The site on this Actinomycetes methylated-DNA--[protein]-cysteine S-methyltransferase posed a mixed chemical problem. A binder had to cover a broad hydrophobic surface while accommodating the polar groups and positively charged arginines around it.

Target sequence, possibly a single domain: MEVFKQTREWLAAYFAGEHPGLAAAPALRPNGTPFQREVWNLVAEIPYGETMSYGELAAELAERRGGGCMAAQAVGGAVKRNPITIIVPCHRVVGAGRSFGGYGGRLDIKAALLEHEGVDLSRFDL

Starting minibinder, 88 residues: SKEKIKKELKEALDKGFDNFYEGVNYAFSISKNFDDLFDIIIDVLKEKGKTKDADKIKEARKDFKEIPSPNPLENYALFQILVYYFLQ

Computed backbone of the complex, before any changes:
């Protein structure tokens, strides 16, 4: 199956230390609300080795919609529902300040992914 | 245990596919025996009358016959994404 091969190749490149982007990924077309897809598209823009907070994502989304305010909790809900593990890099989304944020009860996986990307975890309260 | 995972996935599926995917994602994140997990997913779908979805997972499983990566995070992500892909 072409999608299996493409996904396997993408993940192999990622774990080999390469920075495959969304363009190299198979067309997975995650089902979700327009809001969820908007959030996932923005999360996909977070560069390898970088993080954004839920608040920063909310502010960026509000700016793209022409200003106003957006609750970080609503963005957090959409980030939690990410169906495309690692390829849409929700592990790069963290809390404010020293807050690490969640990862579906598997903070050890989030930590391993961020350490793989060269993120210094000592900046977080783990 | 397999039986606990199966019960939890049945209850999650009663609440909808979003809850089922969350349960499947968690089970993949903690499992070292993906063949058993595929068996459980297929059984749950059949028992809940989701025969077309069970058949999709059986077909996806044939593509997993290649040797998994020695990296468990790679295997977790690959299997979770492909189960999601075939059930949407």
């Amino acid at each position: 199956m072409e999608v299996f091969k493409q996904t396997r190749e993408w993940l192999a490149a990622y774990f080999a230390g390469e920075h495959p982007g969304l363009a190299a990924a198979p067309a997975l077309r995650p089902n979700g609300t327009p809001f969820q897809r908007e959030v996932w598209n923005l999360v996909a823009e977070i560069p390898y080795g970088e993080t954004m907070s839920y608040g920063e994502l909310a502010a960026e989304l509000a700016e793209r919609r022409g200003g106003g305010c957006m609750a970080a909790q609503a963005v957090g809900g959409a980030v939690k529902r990410n169906p495309i593990t690692i390829i849409v890099p929700c592990h790069r989304v963290v809390g404010a300040g020293r807050s690490f944020g969640g990862y579906g009860g598997r903070l050890d996986i989030k930590a391993a992914l961020l350490e793989h990307e060269g993120v210094d975890l000592s900046r977080f309260d783990l | 245990s397999k039986e606990k995972i199966k019960k939890e996935l049945k209850e999650a599926l009663d609440k909808g596919f979003d809850n089922f995917y969350e349960g499947v994602n968690y089970a993949f994140s903690i499992s070292k025996n993906f063949d058993d997990l595929f068996d459980i997913i297929i059984d749950v779908l059949k028992e809940k009358g989701k025969t077309k979805d069970a058949d999709k997972i059986k077909e996806a499983r044939k593509d997993f016959k290649e040797i998994p990566s020695p990296n468990p995070l790679e295997n977790y992500a690959l299997f979770q994404i492909l189960v999601y892909y075939f059930l949407q």

At the start, the binder's fifth helix lay across target F4, L11, F15 and the stretch from P83 to I86. Its second helix reached target R81, and its fourth reached target R8. Every swap below was made in the binder, on the best design so far, called the current lead. All structures and binding changes came from a computer model's assessment of predicted interfaces, with nothing measured.

## Candidate 1: N19D, Q80N, L82I

These swaps were predicted to be beneficial. In helix 2, D19 formed a salt bridge with target R81, where asparagine had made no steady contact. In helix 5, N80 kept the hydrogen bond to target T85, and I82 extended its position's packing from target F4 to V3. Both charge pairing and hydrophobic coverage could have helped. All three were carried forward.

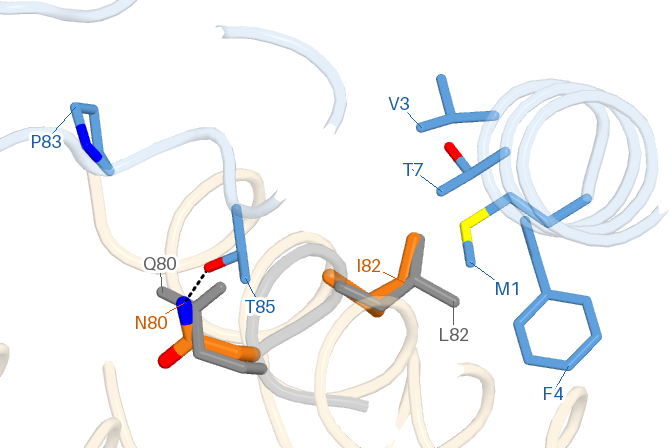
L82I and Q80N near target V3, F4 and T85, with old side chains in gray, new ones in orange and target residues in blue. The close-ups each come from a single predicted structure, whose polar contacts are dashed; the text goes by what most predictions agree on, which may be fewer bonds.

## Candidate 2: I67L

With I67L, the design was predicted to bind more tightly. Isoleucine in this loop had only grazed target R8, whereas leucine settled against target F4 and K5. Moving the branch farther from the backbone probably let the side chain fit that surface. Binder Y85 also gained target M1 and F4, although helix 2 gave up some contacts. This became the current lead.

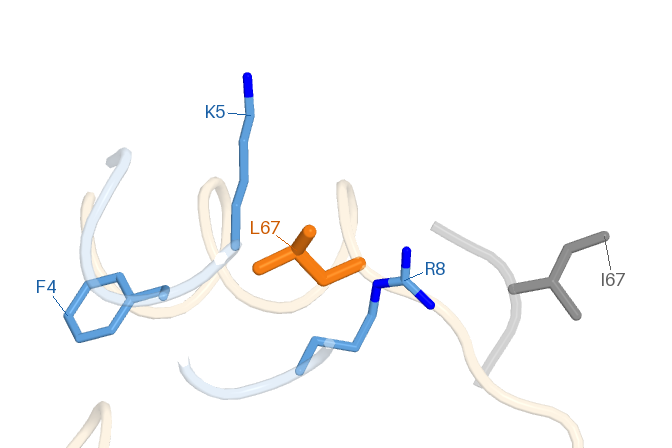
I67L beside target F4, K5 and R8, with the old binder laid onto the new pose.

## Candidate 3: D18E, S31T, E74Q

This combination was far inferior by the score. Binder D18 had paired with target R81, E74 had rested on target L11 and F15, and S31 had lacked a steady partner. The model could not place the altered binder reliably, so contacts offered no explanation.

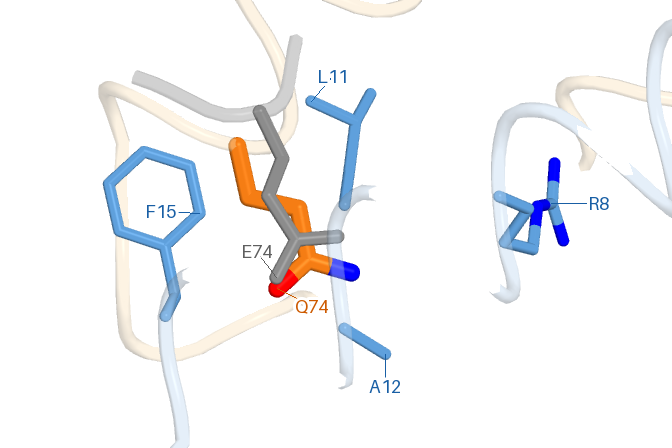
E74Q with target R8, L11, A12 and F15.

## Candidate 4: L73V

L73V was predicted to diminish binding sharply. Leucine in helix 5 had spanned target F15 and I109, but valine reached only F15, and binder L67 also slipped off target K5. The position seemed to need a hydrophobic side chain long enough to touch both sides of its niche.

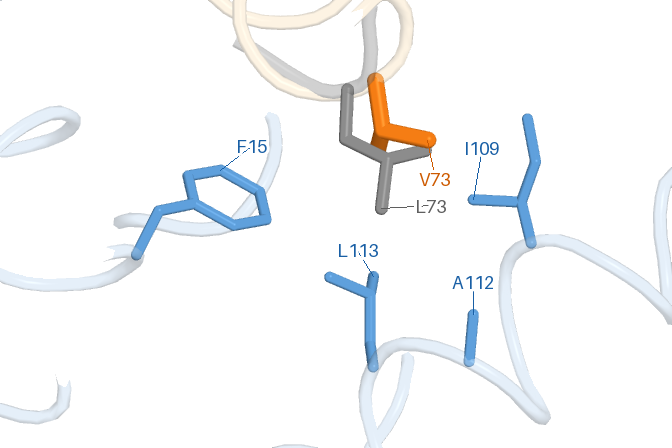
L73V among target F15, I109, A112 and L113.

## Candidate 5: E22A, S29T, E74Q, N80L

Together these were predicted to be strongly deleterious. Alanine at position 22 removed a salt bridge to target R81, and binder D18 lost its own bridge to that arginine. T29 still lay against target R106, Q74 against L11 and F15, and L80 only brushed target T85. Weaker charge pairing at R81 was a plausible cause, though not an isolated one.

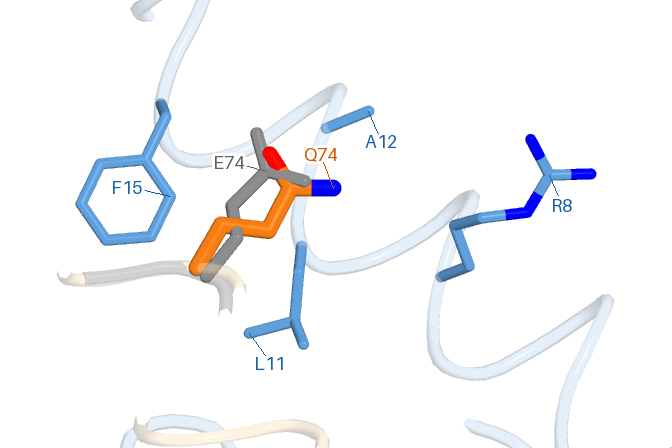
E74Q beside target R8, L11, A12 and F15.

## Candidate 6: K4E, D18E, I30E

The model predicted much weaker binding for this set. E18 preserved the salt bridge to target R81, and binder positions 4 and 30 had no steady contact before or after. Elsewhere, binder L67 left target K5 and Y85 left target M1 and F4, while other packing appeared. The swapped residues' own contacts did not explain the drop.

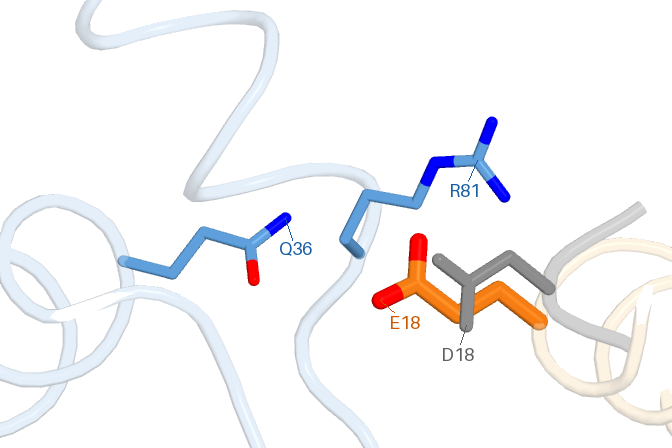
D18E near target Q36 and R81.

## Candidate 7: Y21L, E22T, L67E, N80H

By the score, this candidate was greatly inferior. L21 lost tyrosine's packing and backbone-directed hydrogen bond at target P83, and T22 lost the bridge to target R81. E67 traded packing on target F4 and K5 for a hydrogen bond from its backbone to R8. H80 leaned more fully on target T85, apparently too little to offset losses at several places.

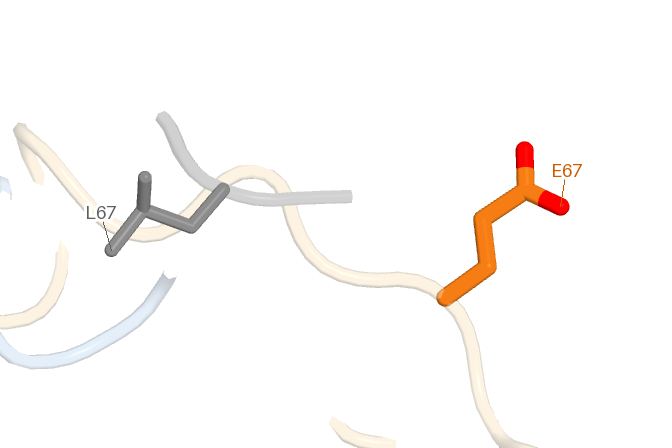
L67E with the old binder laid onto the new pose and no target residue close enough to draw.

## Candidate 8: F17Y

F17Y was predicted to be neutral. Neither ring at this helix 2 position touched the target steadily, so the added hydroxyl had no evident partner there. Binder E74 gained a contact with target A12, but the current lead stayed in place.

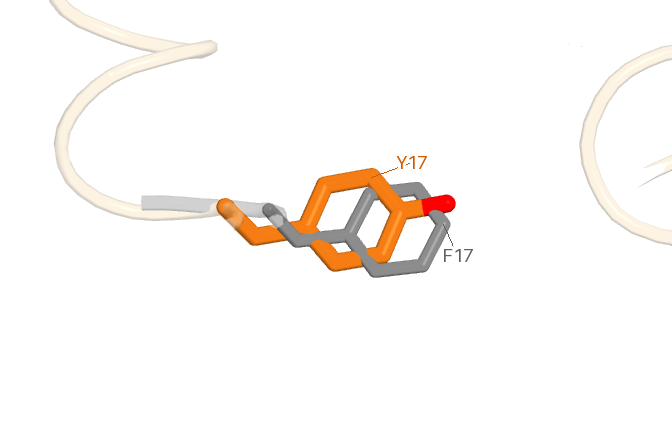
F17Y, with no target residue near enough to be drawn.

## Candidate 9: Y26H, L67M, N71R, Y85G

These four were predicted to diminish binding severely. Binder Y26 and N71 had only skimmed target G104 and F15, whereas L67 and Y85 had both packed around target F4. Glycine removed the latter ring entirely, a plausible cost, but no trustworthy arrangement of the complex emerged to test that idea.

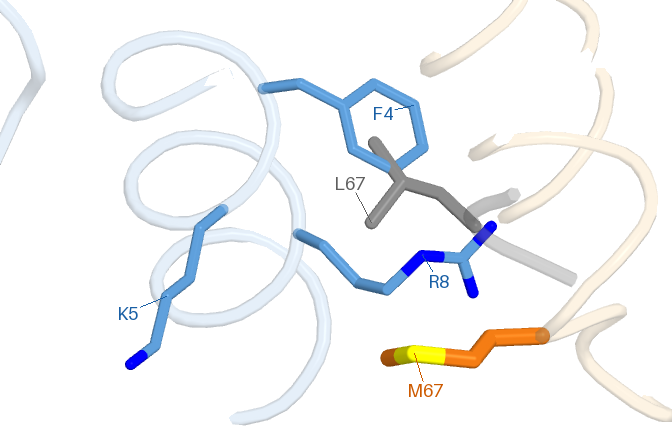
L67M with target F4, K5 and R8.

## Candidate 10: D18E, S29G, I30E, Y76W

This set was predicted to boost binding. In helix 5, W76 kept tyrosine's contacts with target T85 and I109 and added Y103, which binder Y26 now reached too. E18 maintained the bridge to target R81. In the loop, G29 largely withdrew from target R106, while E30 gained packing on I109 despite sitting near the like-charged target D108.

The larger indole may have filled the space better, perhaps with room made by glycine. D18E and I30E had also appeared in candidate 6, so their value remained unclear. All four entered the current lead, in which binder E74 also formed a salt bridge with target R8.

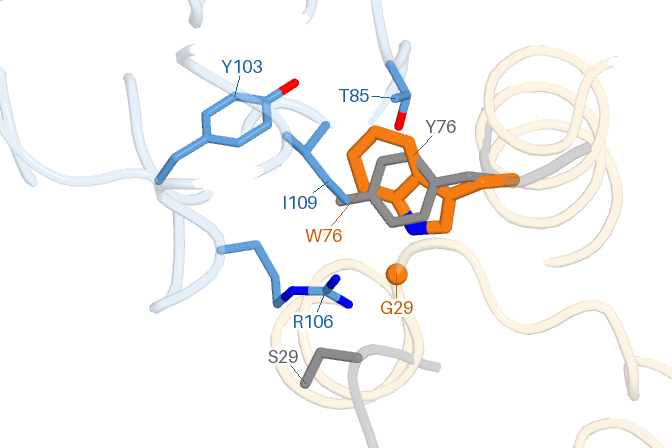
Y76W and S29G near target T85, Y103, R106 and I109.

## Candidate 11: E3K, F17Y, E74Q

With these swaps, the design was predicted to bind more weakly. Binder positions 3 and 17 remained without steady contacts. Q74 still packed on target L11, A12 and F15 but lost the salt bridge and hydrogen bond to R8, and binder L67 came away from target F4 and K5. The missing charge at position 74 was the likeliest suspect.

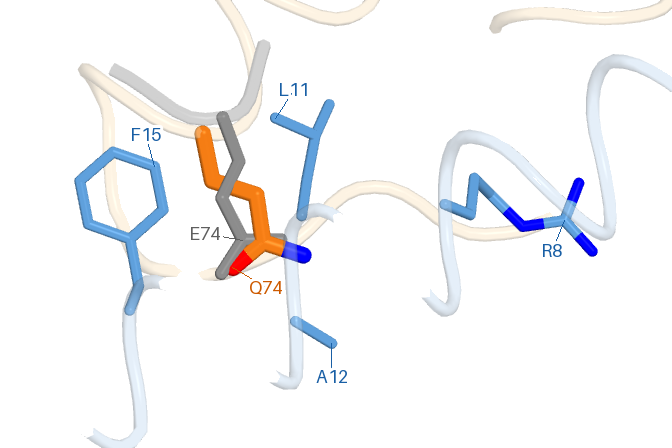
E74Q alongside target R8, L11, A12 and F15.

## Candidate 12: E18R, D63Y, E74V

The trio was predicted to be deleterious. R18 put a positive charge beside target R81, replacing attraction with likely repulsion. V74 kept target L11 and F15 but gave up R8 and A12. Y63 in helix 4 added target M1 to its contact with F4, which seemingly could not compensate for disrupted pairing at both arginines.

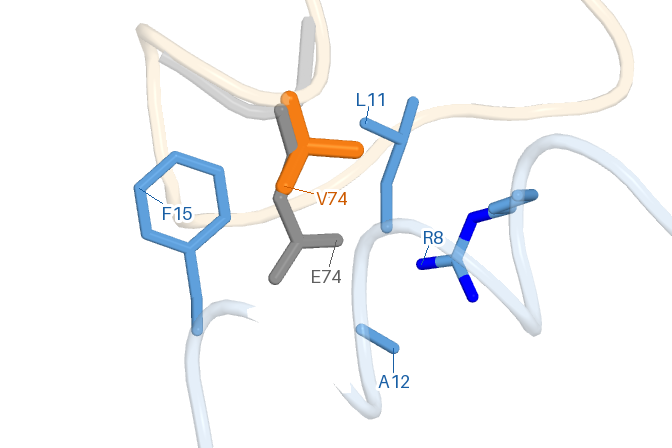
E74V near target R8, L11, A12 and F15.

## Candidate 13: E74Q

Alone, E74Q was inferior by the score. Glutamine, similar in size to glutamate but uncharged, retained the packing on target L11, A12 and F15. The salt bridge and hydrogen bond to target R8 disappeared, and binder L67 lost its hold on target K5 and R8. This suggested that the carboxylate mattered, both directly and perhaps by steadying the neighboring loop.

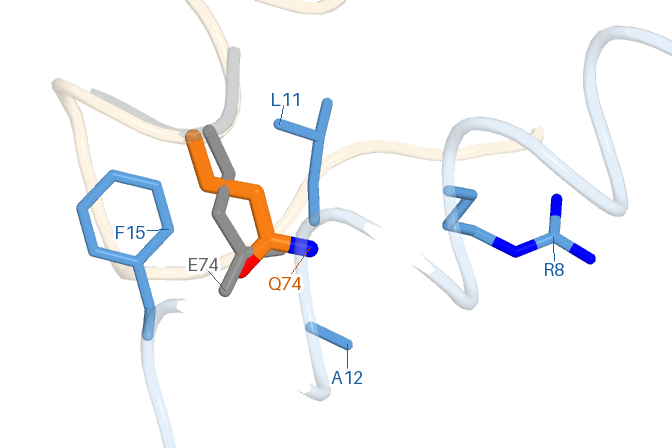
E74Q shown with target R8, L11, A12 and F15.

## Candidate 14: P70D

Predicted binding was essentially unchanged by P70D. Neither proline nor aspartate at this loop position made a steady target contact, so the added negative charge apparently found no partner. The swap was not kept.

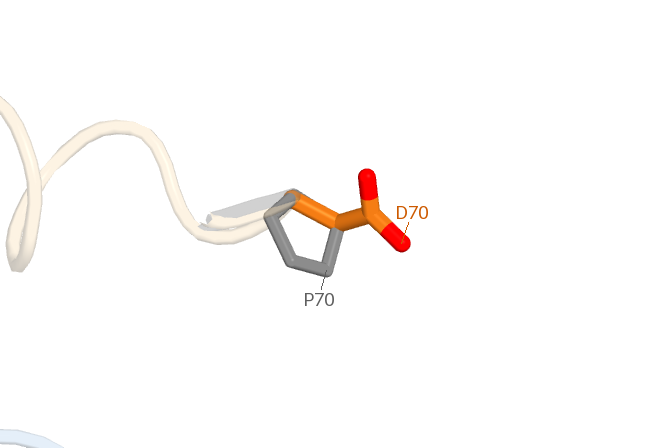
P70D, with no target residue within drawing distance.

## Candidate 15: L67Y, N71S, Q88R

This candidate was predicted to bind far more weakly. Y67 lay against target R8 instead of F4 and K5, and S71 lost a faint contact with target F15. At the binder's end, R88 hydrogen-bonded to the backbone of target R29 instead of N31. Tyrosine may have been too bulky for leucine's place, although the other swaps could have contributed.

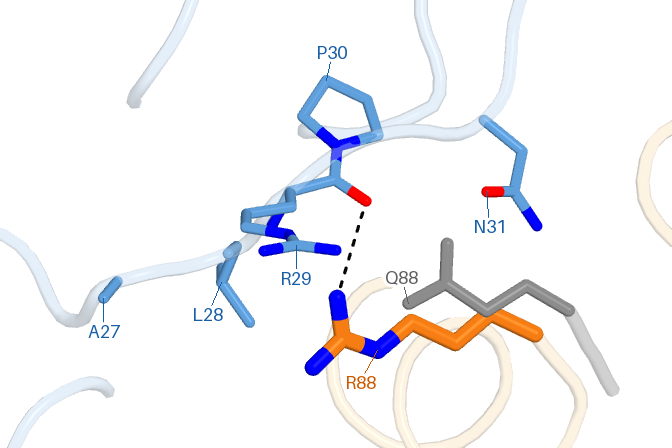
Q88R beside target A27, L28, R29, P30 and N31.

## Candidate 16: N25H, E74Y, N80T, Q88S

These swaps were predicted to diminish binding. H25 and T80 both preserved hydrogen bonds to target T85, but the shorter S88 hardly reached target N31. Y74 packed on target R8, L11, A12 and F15 and hydrogen-bonded to the R8 backbone, yet could form no salt bridge. Binder L67 again left target F4 and K5. The result was consistent with charge mattering more than bulk at position 74.

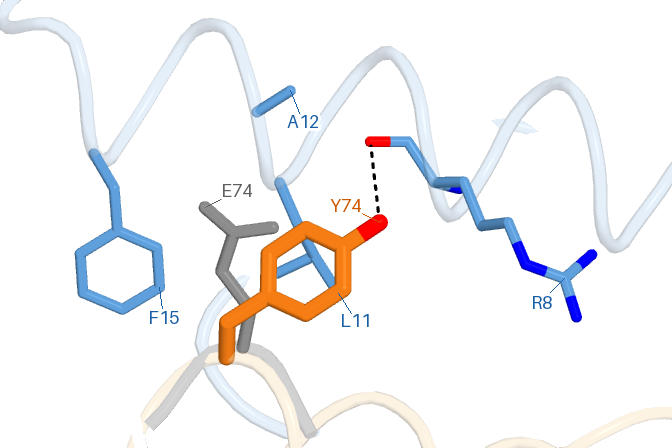
E74Y against target R8, L11, A12 and F15.

## Candidate 17: A77V, L78Q, F86A

The prediction for these helix 5 swaps was strongly deleterious. V77 touched the same target residues as alanine, L11, T85 and I86, possibly with crowding. Q78 gained a hydrogen bond to the backbone of target F4 but stopped packing on R8, and A86 lost the ring's contact with F4. A polar group in the hydrophobic face and the missing ring were both plausible costs.

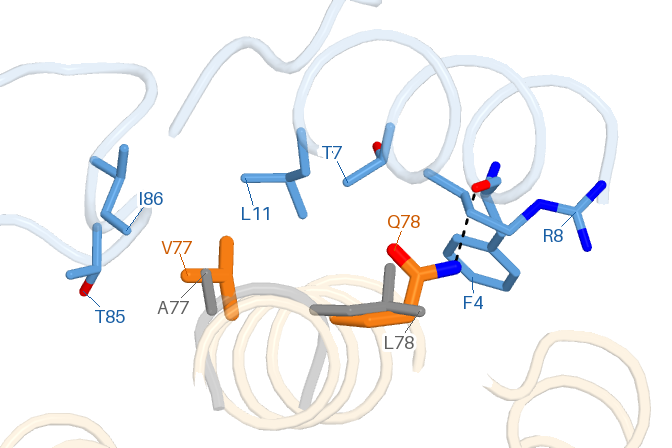
L78Q and A77V among target F4, T7, R8, L11, T85 and I86.

## Candidate 18: D19A, E74R, Y85T

This combination scored as far inferior to the current lead. It removed acids that had paired with target R81 and R8, made position 74 positive, and shrank the side chain covering target M1, V3 and F4. Any of these could have hurt, but the predicted complex was too uncertain to show new contacts.

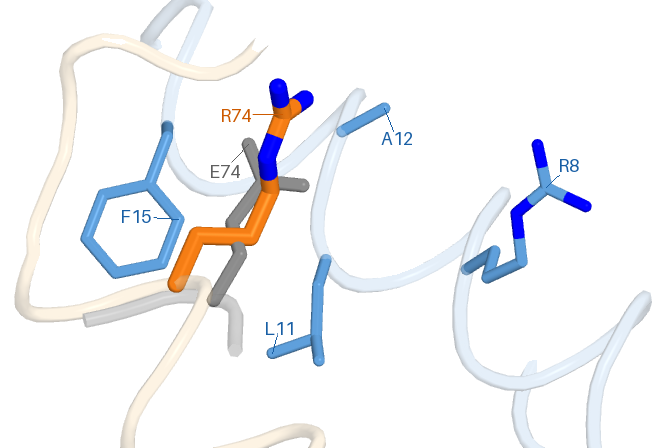
E74R with target R8, L11, A12 and F15.

## What the predictions favored

Candidate 10 was the best overall, far superior to the start by the score and with a confidently predicted interface. It carried D18E, N19D, S29G, I30E, L67L's leucine from I67L, Y76W, Q80N and L82I.

Final sequence: SKEKIKKELKEALDKGFEDFYEGVNYAFGESKNFDDLFDIIIDVLKEKGKTKDADKIKEARKDFKELPSPNPLENWALFNIIVYYFLQ

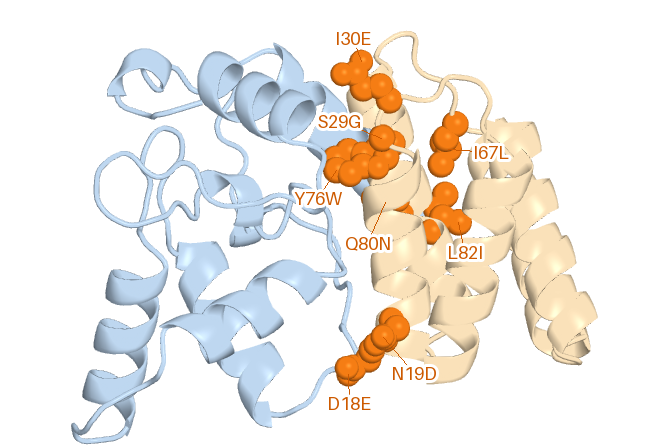
The whole final complex, with the target in pale blue, the binder in pale orange and side chains that differ from the start as orange spheres.

The predictions favored a hydrophobic helix flanked by well-placed acids. Single swaps gave the clearest evidence, supporting leucine at binder position 67 against target F4 and K5, leucine at 73 spanning target F15 and I109, and glutamate at 74 pairing with target R8.

Grouped swaps and the final contacts supported the rest less directly. Acids at binder positions 18, 19 and 22 suited target R81, and tryptophan at 76 suited the space by target Y103 and I109. Small A77 and hydrophobic L78, I81 and I82 formed the binder's central face, with its aromatic Y84 covering target P30 and P83, and its Y85 and F86 covering target F4. Polar side chains at binder positions 25 and 80 supplied hydrogen bonds to target T85, while Q88 reached the backbone of target N31.

Swaps at binder positions 17 and 70, away from the interface, offered no predicted gain. The predictions argued against neutralizing or reversing the acids facing target R8 and R81, shortening binder L73, making its hydrophobic face polar, or stripping away the rings that covered target F4.